Q: The target is a DUF3842 family protein from Eubacteriales.

Target sequence: MSKKLICVIDGQGGGIGSRLLGVMPPEIKEQHEVIAVGTNVNATSSMLRAGARKGATGDNALIYNCERADFILGPIGMIVGNGLMGEVSYTVASHISGSRAQKILIPSNSCHVVMAGVEQKPMEAYIQDAISILRKALDSTNE

Starting minibinder: GRPVFQSREELLEFIRTLFEIMAEGYEELEVVADNVVIEAEVLSREGGIARFRADVTDGDDRFVVLGVYDSNEEKLTIEVIEQ

Predicted structure:
Amino acid sequence: MSKKLICVIDGQGGGIGSRLLGVMPPEIKEQHEVIAVGTNVNATSSMLRAGARKGATGDNALIYNCERADFILGPIGMIVGNGLMGEVSYTVASHISGSRAQKILIPSNSCHVVMAGVEQKPMEAYIQDAISILRKALDSTNE
Amino acid sequence: GRPVFQSREELLEFIRTLFEIMAEGYEELEVVADNVVIEAEVLSREGGIARFRADVTDGDDRFVVLGVYDSNEEKLTIEVIEQ
Repeated sequence: MSKKLICVIDGQGGGIGSRLLGVMPPEIKEQHEVIAVGTNVNATSSMLRAGARKGATGDNALIYNCERADFILGPIGMIVGNGLMGEVSYTVASHISGSRAQKILIPSNSCHVVMAGVEQKPMEAYIQDAISILRKALDSTNE
Repeated sequence: GRPVFQSREELLEFIRTLFEIMAEGYEELEVVADNVVIEAEVLSREGGIARFRADVTDGDDRFVVLGVYDSNEEKLTIEVIEQ
């Protein structure tokens, strides 16, 4: 079994990142490295409280961890320049979006992004879908 | 960009938050922000009292923060140990 690096990233109050961590099966956190990376300490604190044991905060932490990650989970605004009401710089957004990691992102209307073919769902349904995608991807890379 | 912590006071307030989170059942936490590395662990849990240690590196500065959480009073106290 190959151990993977999973980055859960968020800004503002860490709400989406925290929901992702709260739904994430404990065996994923036991079998793989999970690190919560916030744009600010409040986001990081929220994600630590939700089940992450490793955290990092700031632009350099986002860039460093996302460039080395296998999977990146978080709101789609993290890859949008000036996303999350300006918390996400153009530099940070470009490095996250350009990462080799598989990005499993939660849709949000607040970042001026509409994805054709995606039906609107309650936020919790998106969270469950994201974790299902992660689990399937981790299973397919177990060799 | 701007530093994550504007002062040692802000850093210590964050460490208090980490100890409060750990009081809920975590054995260790590790956090990195700028040149600050915080490695926190539980020293003991007995009789409603939890004791914590955080080893802090802040650039060239190194110190330890000790914490005691009393669940009956819901009170956390901290002490900084310079090294």

A: All structures and outcomes here are computed predictions, and real binding may differ.

Q: In the binder, helix residue Ile21 packs on target Leu48 and Arg49, loop residue Tyr26 hydrogen-bonds to the target backbone at Leu48, Arg49 and Gly51, and strand residue Ala33 grazes target Thr57. True or false: p.Ile21Ala + p.Tyr26Arg + p.Ala33Ser would boost predicted affinity.

A: False; it drops sharply, and the model cannot place the binder reliably. Alanine may leave a gap, and arginine may be repelled by the target's arginines, but the swaps cannot be judged separately.

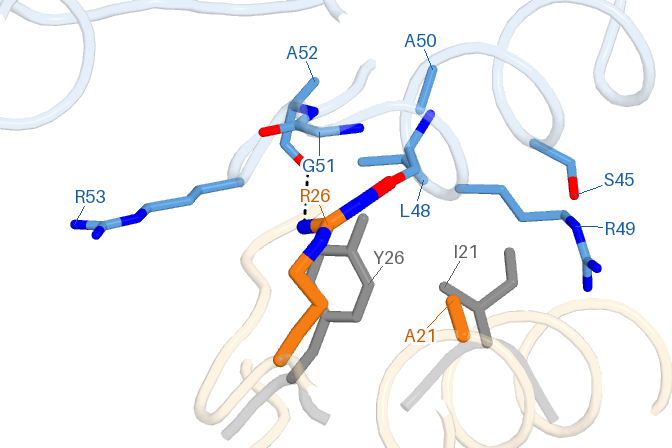
Binder swaps p.Tyr26Arg and p.Ile21Ala near target Leu48 to Arg53, with old side chains gray, new ones orange and target residues blue. In every panel, a dashed line is a polar contact in that particular model; some don't hold up in repeat predictions, and the text doesn't count them.

Q: Binder Leu18, in the helix, brushes target Leu48, Ala33 brushes target Thr57, and strand residue Glu30 pairs its backbone with target Arg53 and Gly55. Is p.Leu18Met + p.Glu30Lys + p.Ala33Leu stronger or weaker than the current lead, the starting design?

A: Much weaker in the prediction, with no dependable pose. Lysine could keep the backbone bonds, but its positive charge may sit badly beside target Arg53 and Lys54.

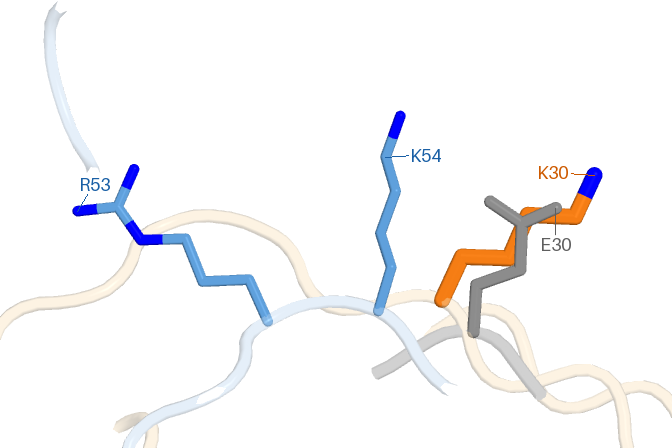
Binder swap p.Glu30Lys beside target Arg53 and Lys54.

Q: Glu24, in the binder's helix, forms a salt bridge with target Arg49. In which direction does p.Glu24Tyr push binding?

A: Downward, the model predicts. Tyr24 makes no lasting target contact, so the swap seems to give up a charge pair for nothing in return.

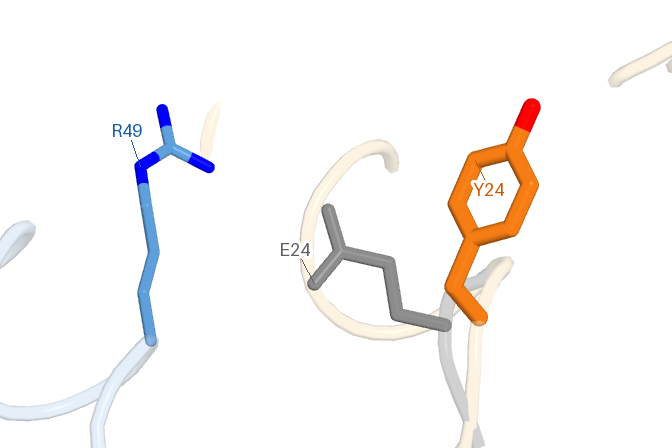
Binder swap p.Glu24Tyr beside target Arg49.

Q: Binder Phe19, in the helix, has no steady target contact, while Tyr26 bonds to the target backbone. True or false: p.Phe19Asn + p.Tyr26Lys would raise expected affinity.

A: False; it falls steeply, and the binder's position becomes uncertain. Lysine adds positive charge near target Arg49 and Arg53, and losing the hydrophobic phenylalanine might loosen the binder's own fold.

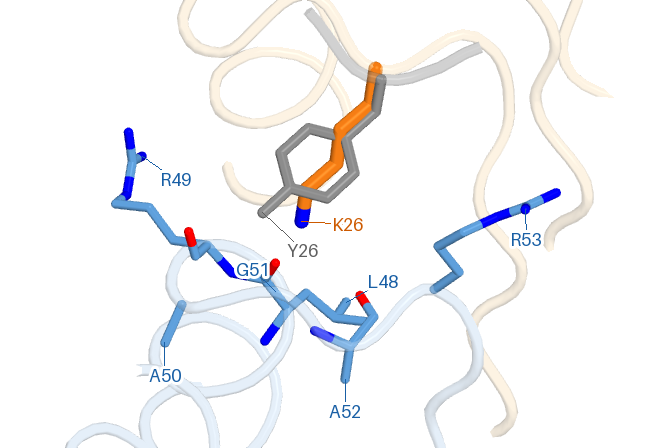
Binder swap p.Tyr26Lys, overlaid on the lead's pose, near target Leu48 to Arg53.

Q: Val4, in the binder's opening loop, rests on target Thr57, and Glu24 pairs with target Arg49. Is p.Val4Met + p.Glu24Arg a stronger or weaker binder than the current lead?

A: Far weaker, as modelled, and no convincing complex forms. Arginine facing arginine plausibly turns attraction into repulsion, though the longer methionine could also contribute.

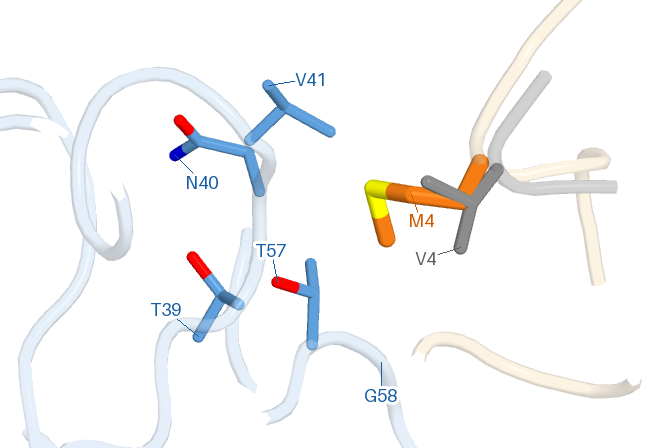
Binder swap p.Val4Met near target Val41 and Thr57.

Q: Leu29, on the binder's first strand, packs against target Arg53. Which way does p.Leu29Thr push binding?

A: Sharply downward in the prediction, leaving no trustworthy pose. Threonine is shorter, more polar and branched close to the backbone, so it probably cannot cover the nonpolar stem of that arginine as leucine does.

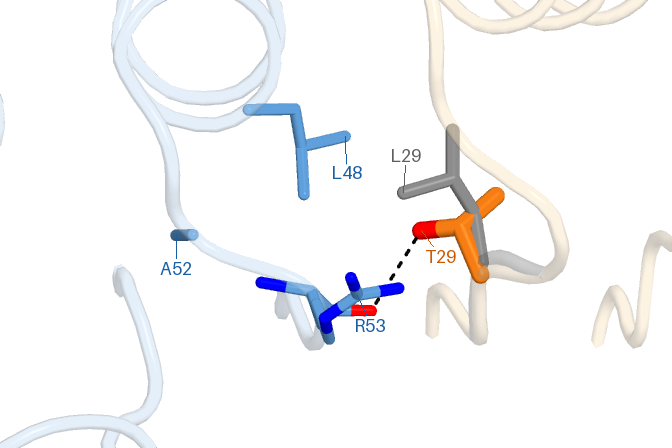
Binder swap p.Leu29Thr near target Leu48, Ala52 and Arg53.

Q: Binder loop residue Phe5 lies on target Val41, and strand residue Val31 on target Gly55. True or false: p.Phe5Arg + p.Val31Ala would improve computed affinity.

A: False; it falls a long way, without a settled pose. Both swaps probably erode hydrophobic packing, one by adding charge and the other by shrinking.

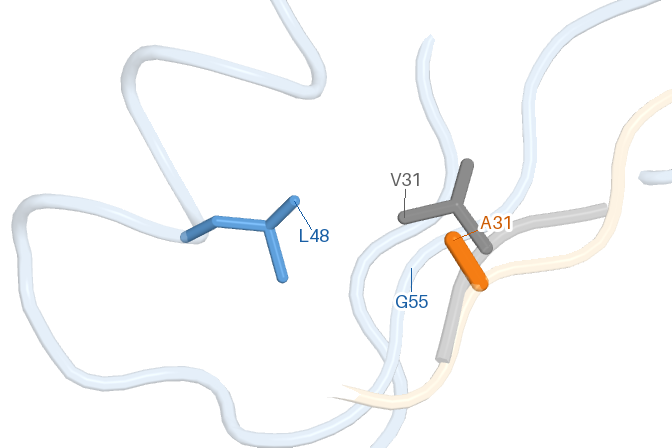
Binder swap p.Val31Ala near target Leu48 and Gly55.

Q: Besides those Phe5 and Val31 contacts, binder helix residue Thr17 lightly touches target Ser45. Is p.Phe5Gly + p.Thr17Asn + p.Val31Ile stronger or weaker than the current lead?

A: The model expects it to be much weaker and cannot dock it with confidence. Glycine removes the ring that covers target Val41, a likely cost that obscures whether isoleucine fits.

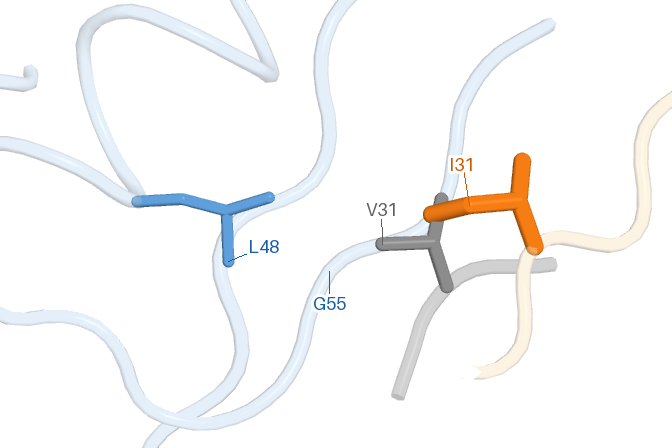
Binder swap p.Val31Ile near target Leu48 and Gly55.

Q: Binder Val4 packs on target Thr57, and Tyr26 bonds to the backbone around target Arg49. Where does p.Val4Ala + p.Tyr26Asp send binding?

A: Downward, by prediction. Ala4 only skims target Val41 and Thr57, Asp26 only skims target Leu48 and Arg53, and binder Glu24 loses its salt bridge. These thinner contacts may together explain the decline.

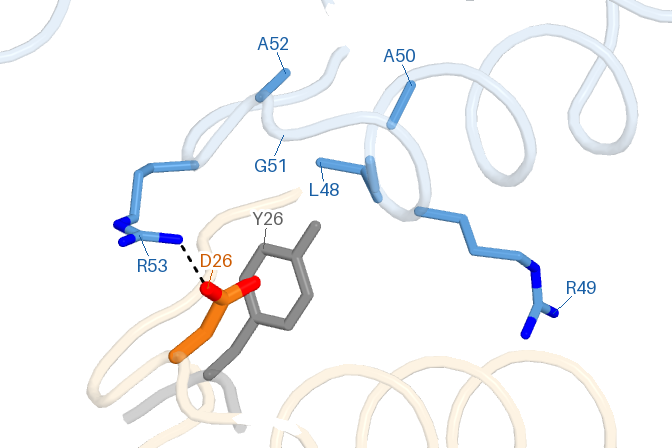
Binder swap p.Tyr26Asp near target Leu48 to Arg53.

Q: Phe14, in the binder's helix, packs on target Val41. True or false: p.Phe14Leu would boost predicted affinity.

A: False; it plunges, and no reliable pose remains. Leucine is still hydrophobic, which suggests that this spot needs the size or flat shape of the ring.

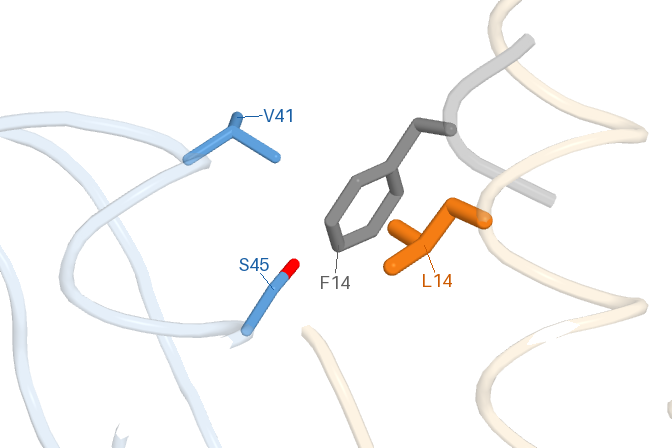
Binder swap p.Phe14Leu near target Val41 and Ser45.

Q: Binder loop residues Gly1 and Glu27, and Glu79 on the fifth strand, make no steady target contact. Is p.Gly1Ser + p.Glu27Asp + p.Glu79Arg stronger or weaker than the current lead?

A: Stronger in the prediction, so it becomes the current lead, with all three swaps carried forward. None of the new residues holds a target contact, and the salt bridge from binder Glu24 to target Arg49 disappears. The contacts do not explain the gain.

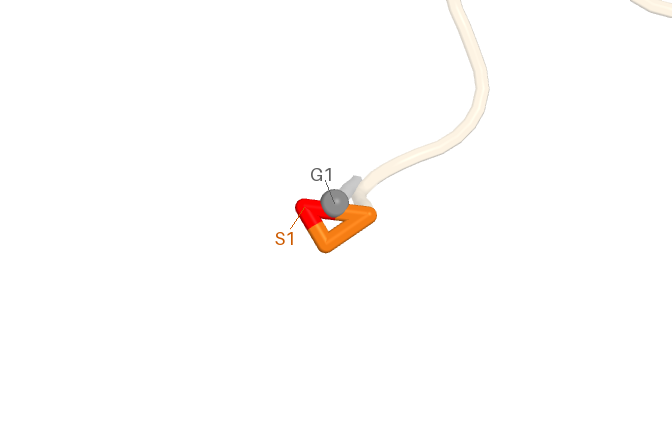
Binder swap p.Gly1Ser, with no target residue close enough to draw.

Q: Binder Val4 sits against target Thr57, and Phe14 against target Val41. In which direction does p.Val4Ser + p.Phe14Ile move binding?

A: Steeply downward, as computed, with the placement uncertain. Isoleucine, like leucine, may be a poor substitute for the ring, though serine also gives up nonpolar surface.

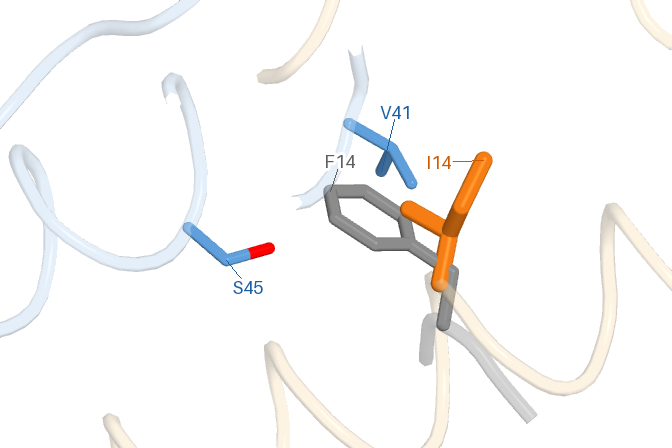
Binder swap p.Phe14Ile near target Val41 and Ser45.

Q: Binder Phe5 covers target Val41, and Val31 meets target Gly55. True or false: p.Phe5Met + p.Val31Gly would lift expected affinity.

A: False; it sinks a long way, with no credible pose. Glycine removes a packing side chain and tends to destabilize strands, while methionine may not match the ring's fit.

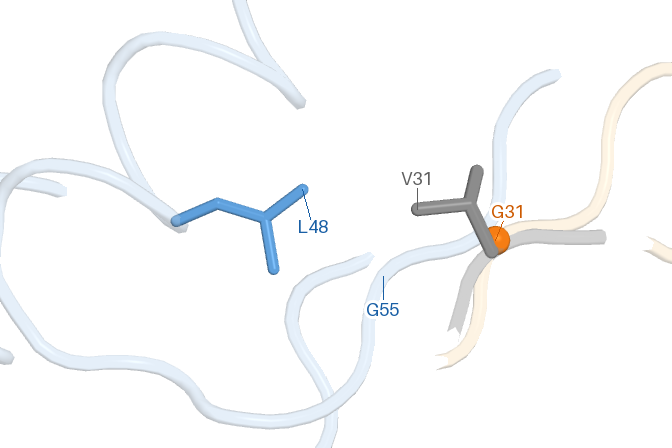
Binder swap p.Val31Gly near target Leu48 and Gly55.

Q: In the current lead, Tyr26 packs on target Gly51 and bonds to the backbone there and at Arg49, while Phe5 rests on target Val41. Is p.Phe5His + p.Tyr26Pro stronger or weaker?

A: Far weaker, the model says. His5 holds no steady target contact, and Pro26 just grazes target Arg53. Histidine may be too polar for the valine, and proline may constrain the loop.

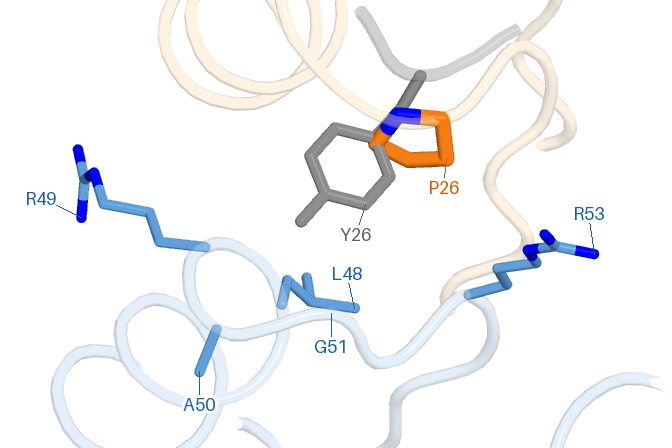
Binder swap p.Tyr26Pro near target Leu48, Arg49, Gly51 and Arg53.

Q: Binder Leu18 brushes target Leu48, and Leu29 packs on target Arg53. Which way does p.Leu18Asp + p.Leu29Met push binding?

A: Strongly downward in the prediction, and the binder finds no clear position. A charge in place of Leu18 could disturb hydrophobic packing, so methionine's own effect is unknown.

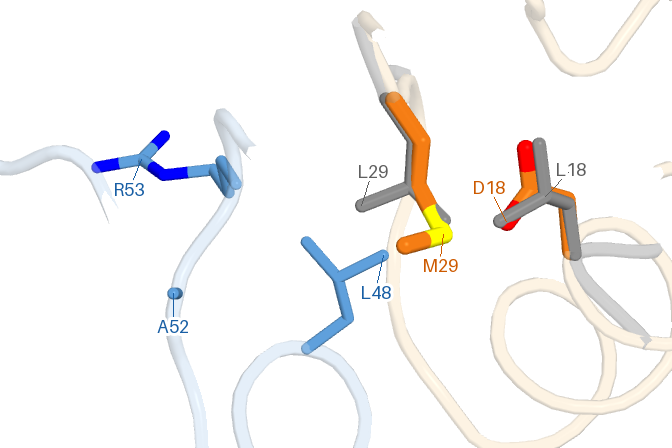
Binder swaps p.Leu29Met and p.Leu18Asp, overlaid on the lead's pose, near target Leu48, Ala52 and Arg53.

Q: Binder Leu18 grazes target Leu48, strand residue Glu28 now only grazes target Arg53, and Glu30 pairs with the target backbone. True or false: p.Leu18Phe + p.Glu28Tyr + p.Glu30Asp would boost modelled affinity.

A: False; it drops heavily, with no dependable pose. The added rings may crowd their surroundings, and aspartate keeps the charge but generally suits strands less well than glutamate.

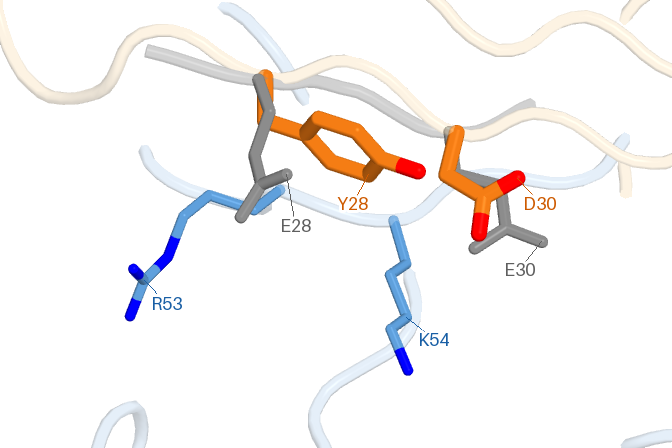
Binder swaps p.Glu30Asp and p.Glu28Tyr, overlaid on the lead's pose, near target Arg53 and Lys54.

Q: Binder Tyr26 bonds to the backbone of target Arg49 and Gly51 and leans on the latter. Is p.Tyr26Ser stronger or weaker than the current lead?

A: Much stronger by prediction, and it takes over as the current lead. Ser26 has no steady target contact, but binder Glu24 regains its salt bridge with target Arg49. Perhaps shedding the bulky ring lets the loop and helix settle better. The earlier replacements here all came with other swaps, so they never tested this cleanly.

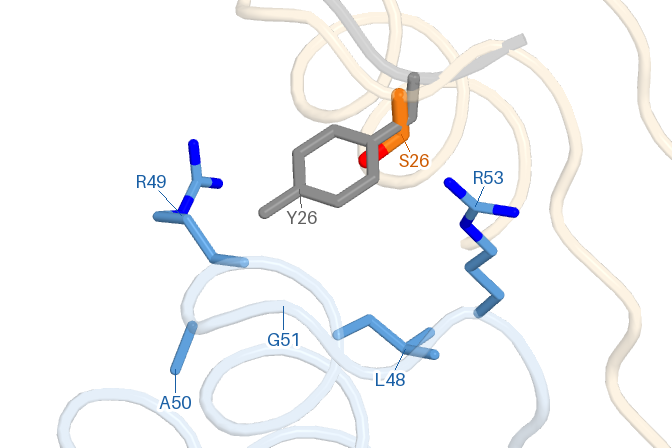
Binder swap p.Tyr26Ser near target Leu48, Arg49, Gly51 and Arg53.

Q: Binder Ser26 has no lasting target contact, and strand residue Val32 pairs its backbone with target Gly55 and Thr57. In which direction does p.Ser26Gln + p.Val32Ser push binding?

A: Upward, as modelled, and both swaps enter the current lead. Gln26 hydrogen-bonds to the backbone of target Leu48 and Ala52, while Ser32 keeps the strand pairing. Glutamine's slender, neutral side chain plausibly helps by reaching that backbone, though neither swap is tested alone.

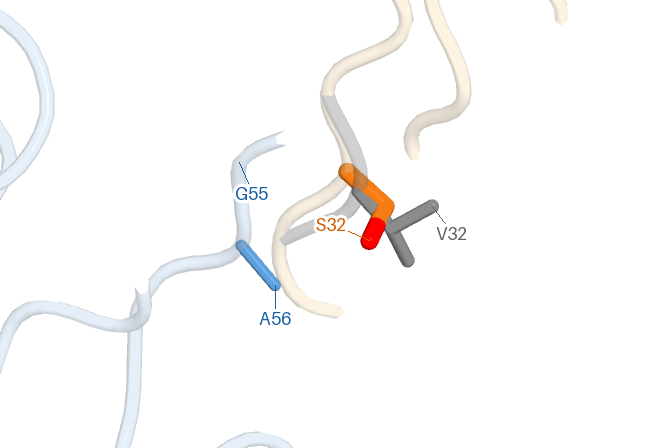
Binder swap p.Val32Ser beside target Gly55 and Ala56.

Q: Binder Ile21 packs on target Leu48 and Arg49, Glu28 skims target Arg53, and Leu29 packs on that arginine. True or false: p.Ile21Thr + p.Glu28Asp + p.Leu29Ile would raise predicted affinity.

A: False; it falls sharply. Thr21 packs only on target Arg49, Asp28 still skims target Arg53, and Ile29 shifts to target Leu48. Binder Gln26 also loses its bond to that leucine's backbone. The altered packing probably unsettles the whole patch.

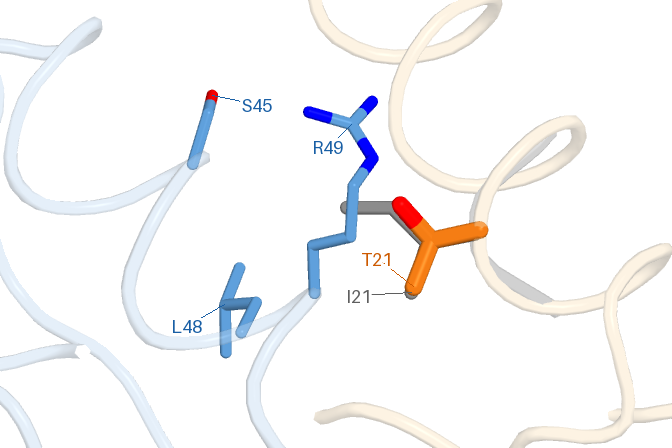
Binder swap p.Ile21Thr near target Ser45, Leu48 and Arg49.

Q: Which design comes out best overall?

A: The one carrying p.Gly1Ser + p.Tyr26Gln + p.Glu27Asp + p.Val32Ser + p.Glu79Arg. It is predicted to bind far better than the start, with a confidently modelled interface.

Final sequence: SRPVFQSREELLEFIRTLFEIMAEGQDELEVSADNVVIEAEVLSREGGIARFRADVTDGDDRFVVLGVYDSNEEKLTIRVIEQ

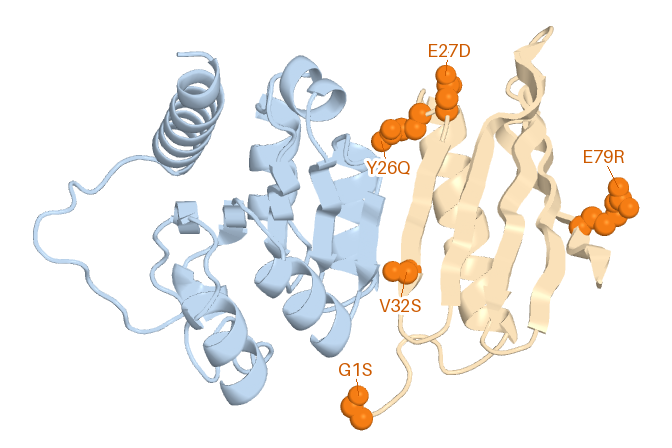
The final complex, with the target pale blue, the binder pale orange and side chains that differ from the start as orange spheres.

Q: What does this target want from a binder?

A: The predictions favor a paired strand flanked by well-fitted hydrophobic side chains. The backbones of binder Glu30 and Ser32 bond to target Arg53, Gly55 and Thr57, and position 32 accepts either valine or serine. Binder Phe5 and Phe14 cover target Val41, Val4 meets target Thr57, Ile21 and Val31 pack on target Leu48, and Leu29 lies against target Arg53. Single swaps give the clearest support for the ring at 14 and leucine at 29; evidence for the rest comes from combinations.

At the polar edge, the predictions favor glutamate at binder position 24, facing target Arg49, although one gain comes despite losing that bridge. Position 26 does best with a neutral polar residue, either small serine or glutamine reaching the target backbone. They argue against shrinking the hydrophobic anchors or making them polar and, more tentatively, against positive charge at binder positions 24, 26 and 30, near the target's Arg49, Arg53 and Lys54.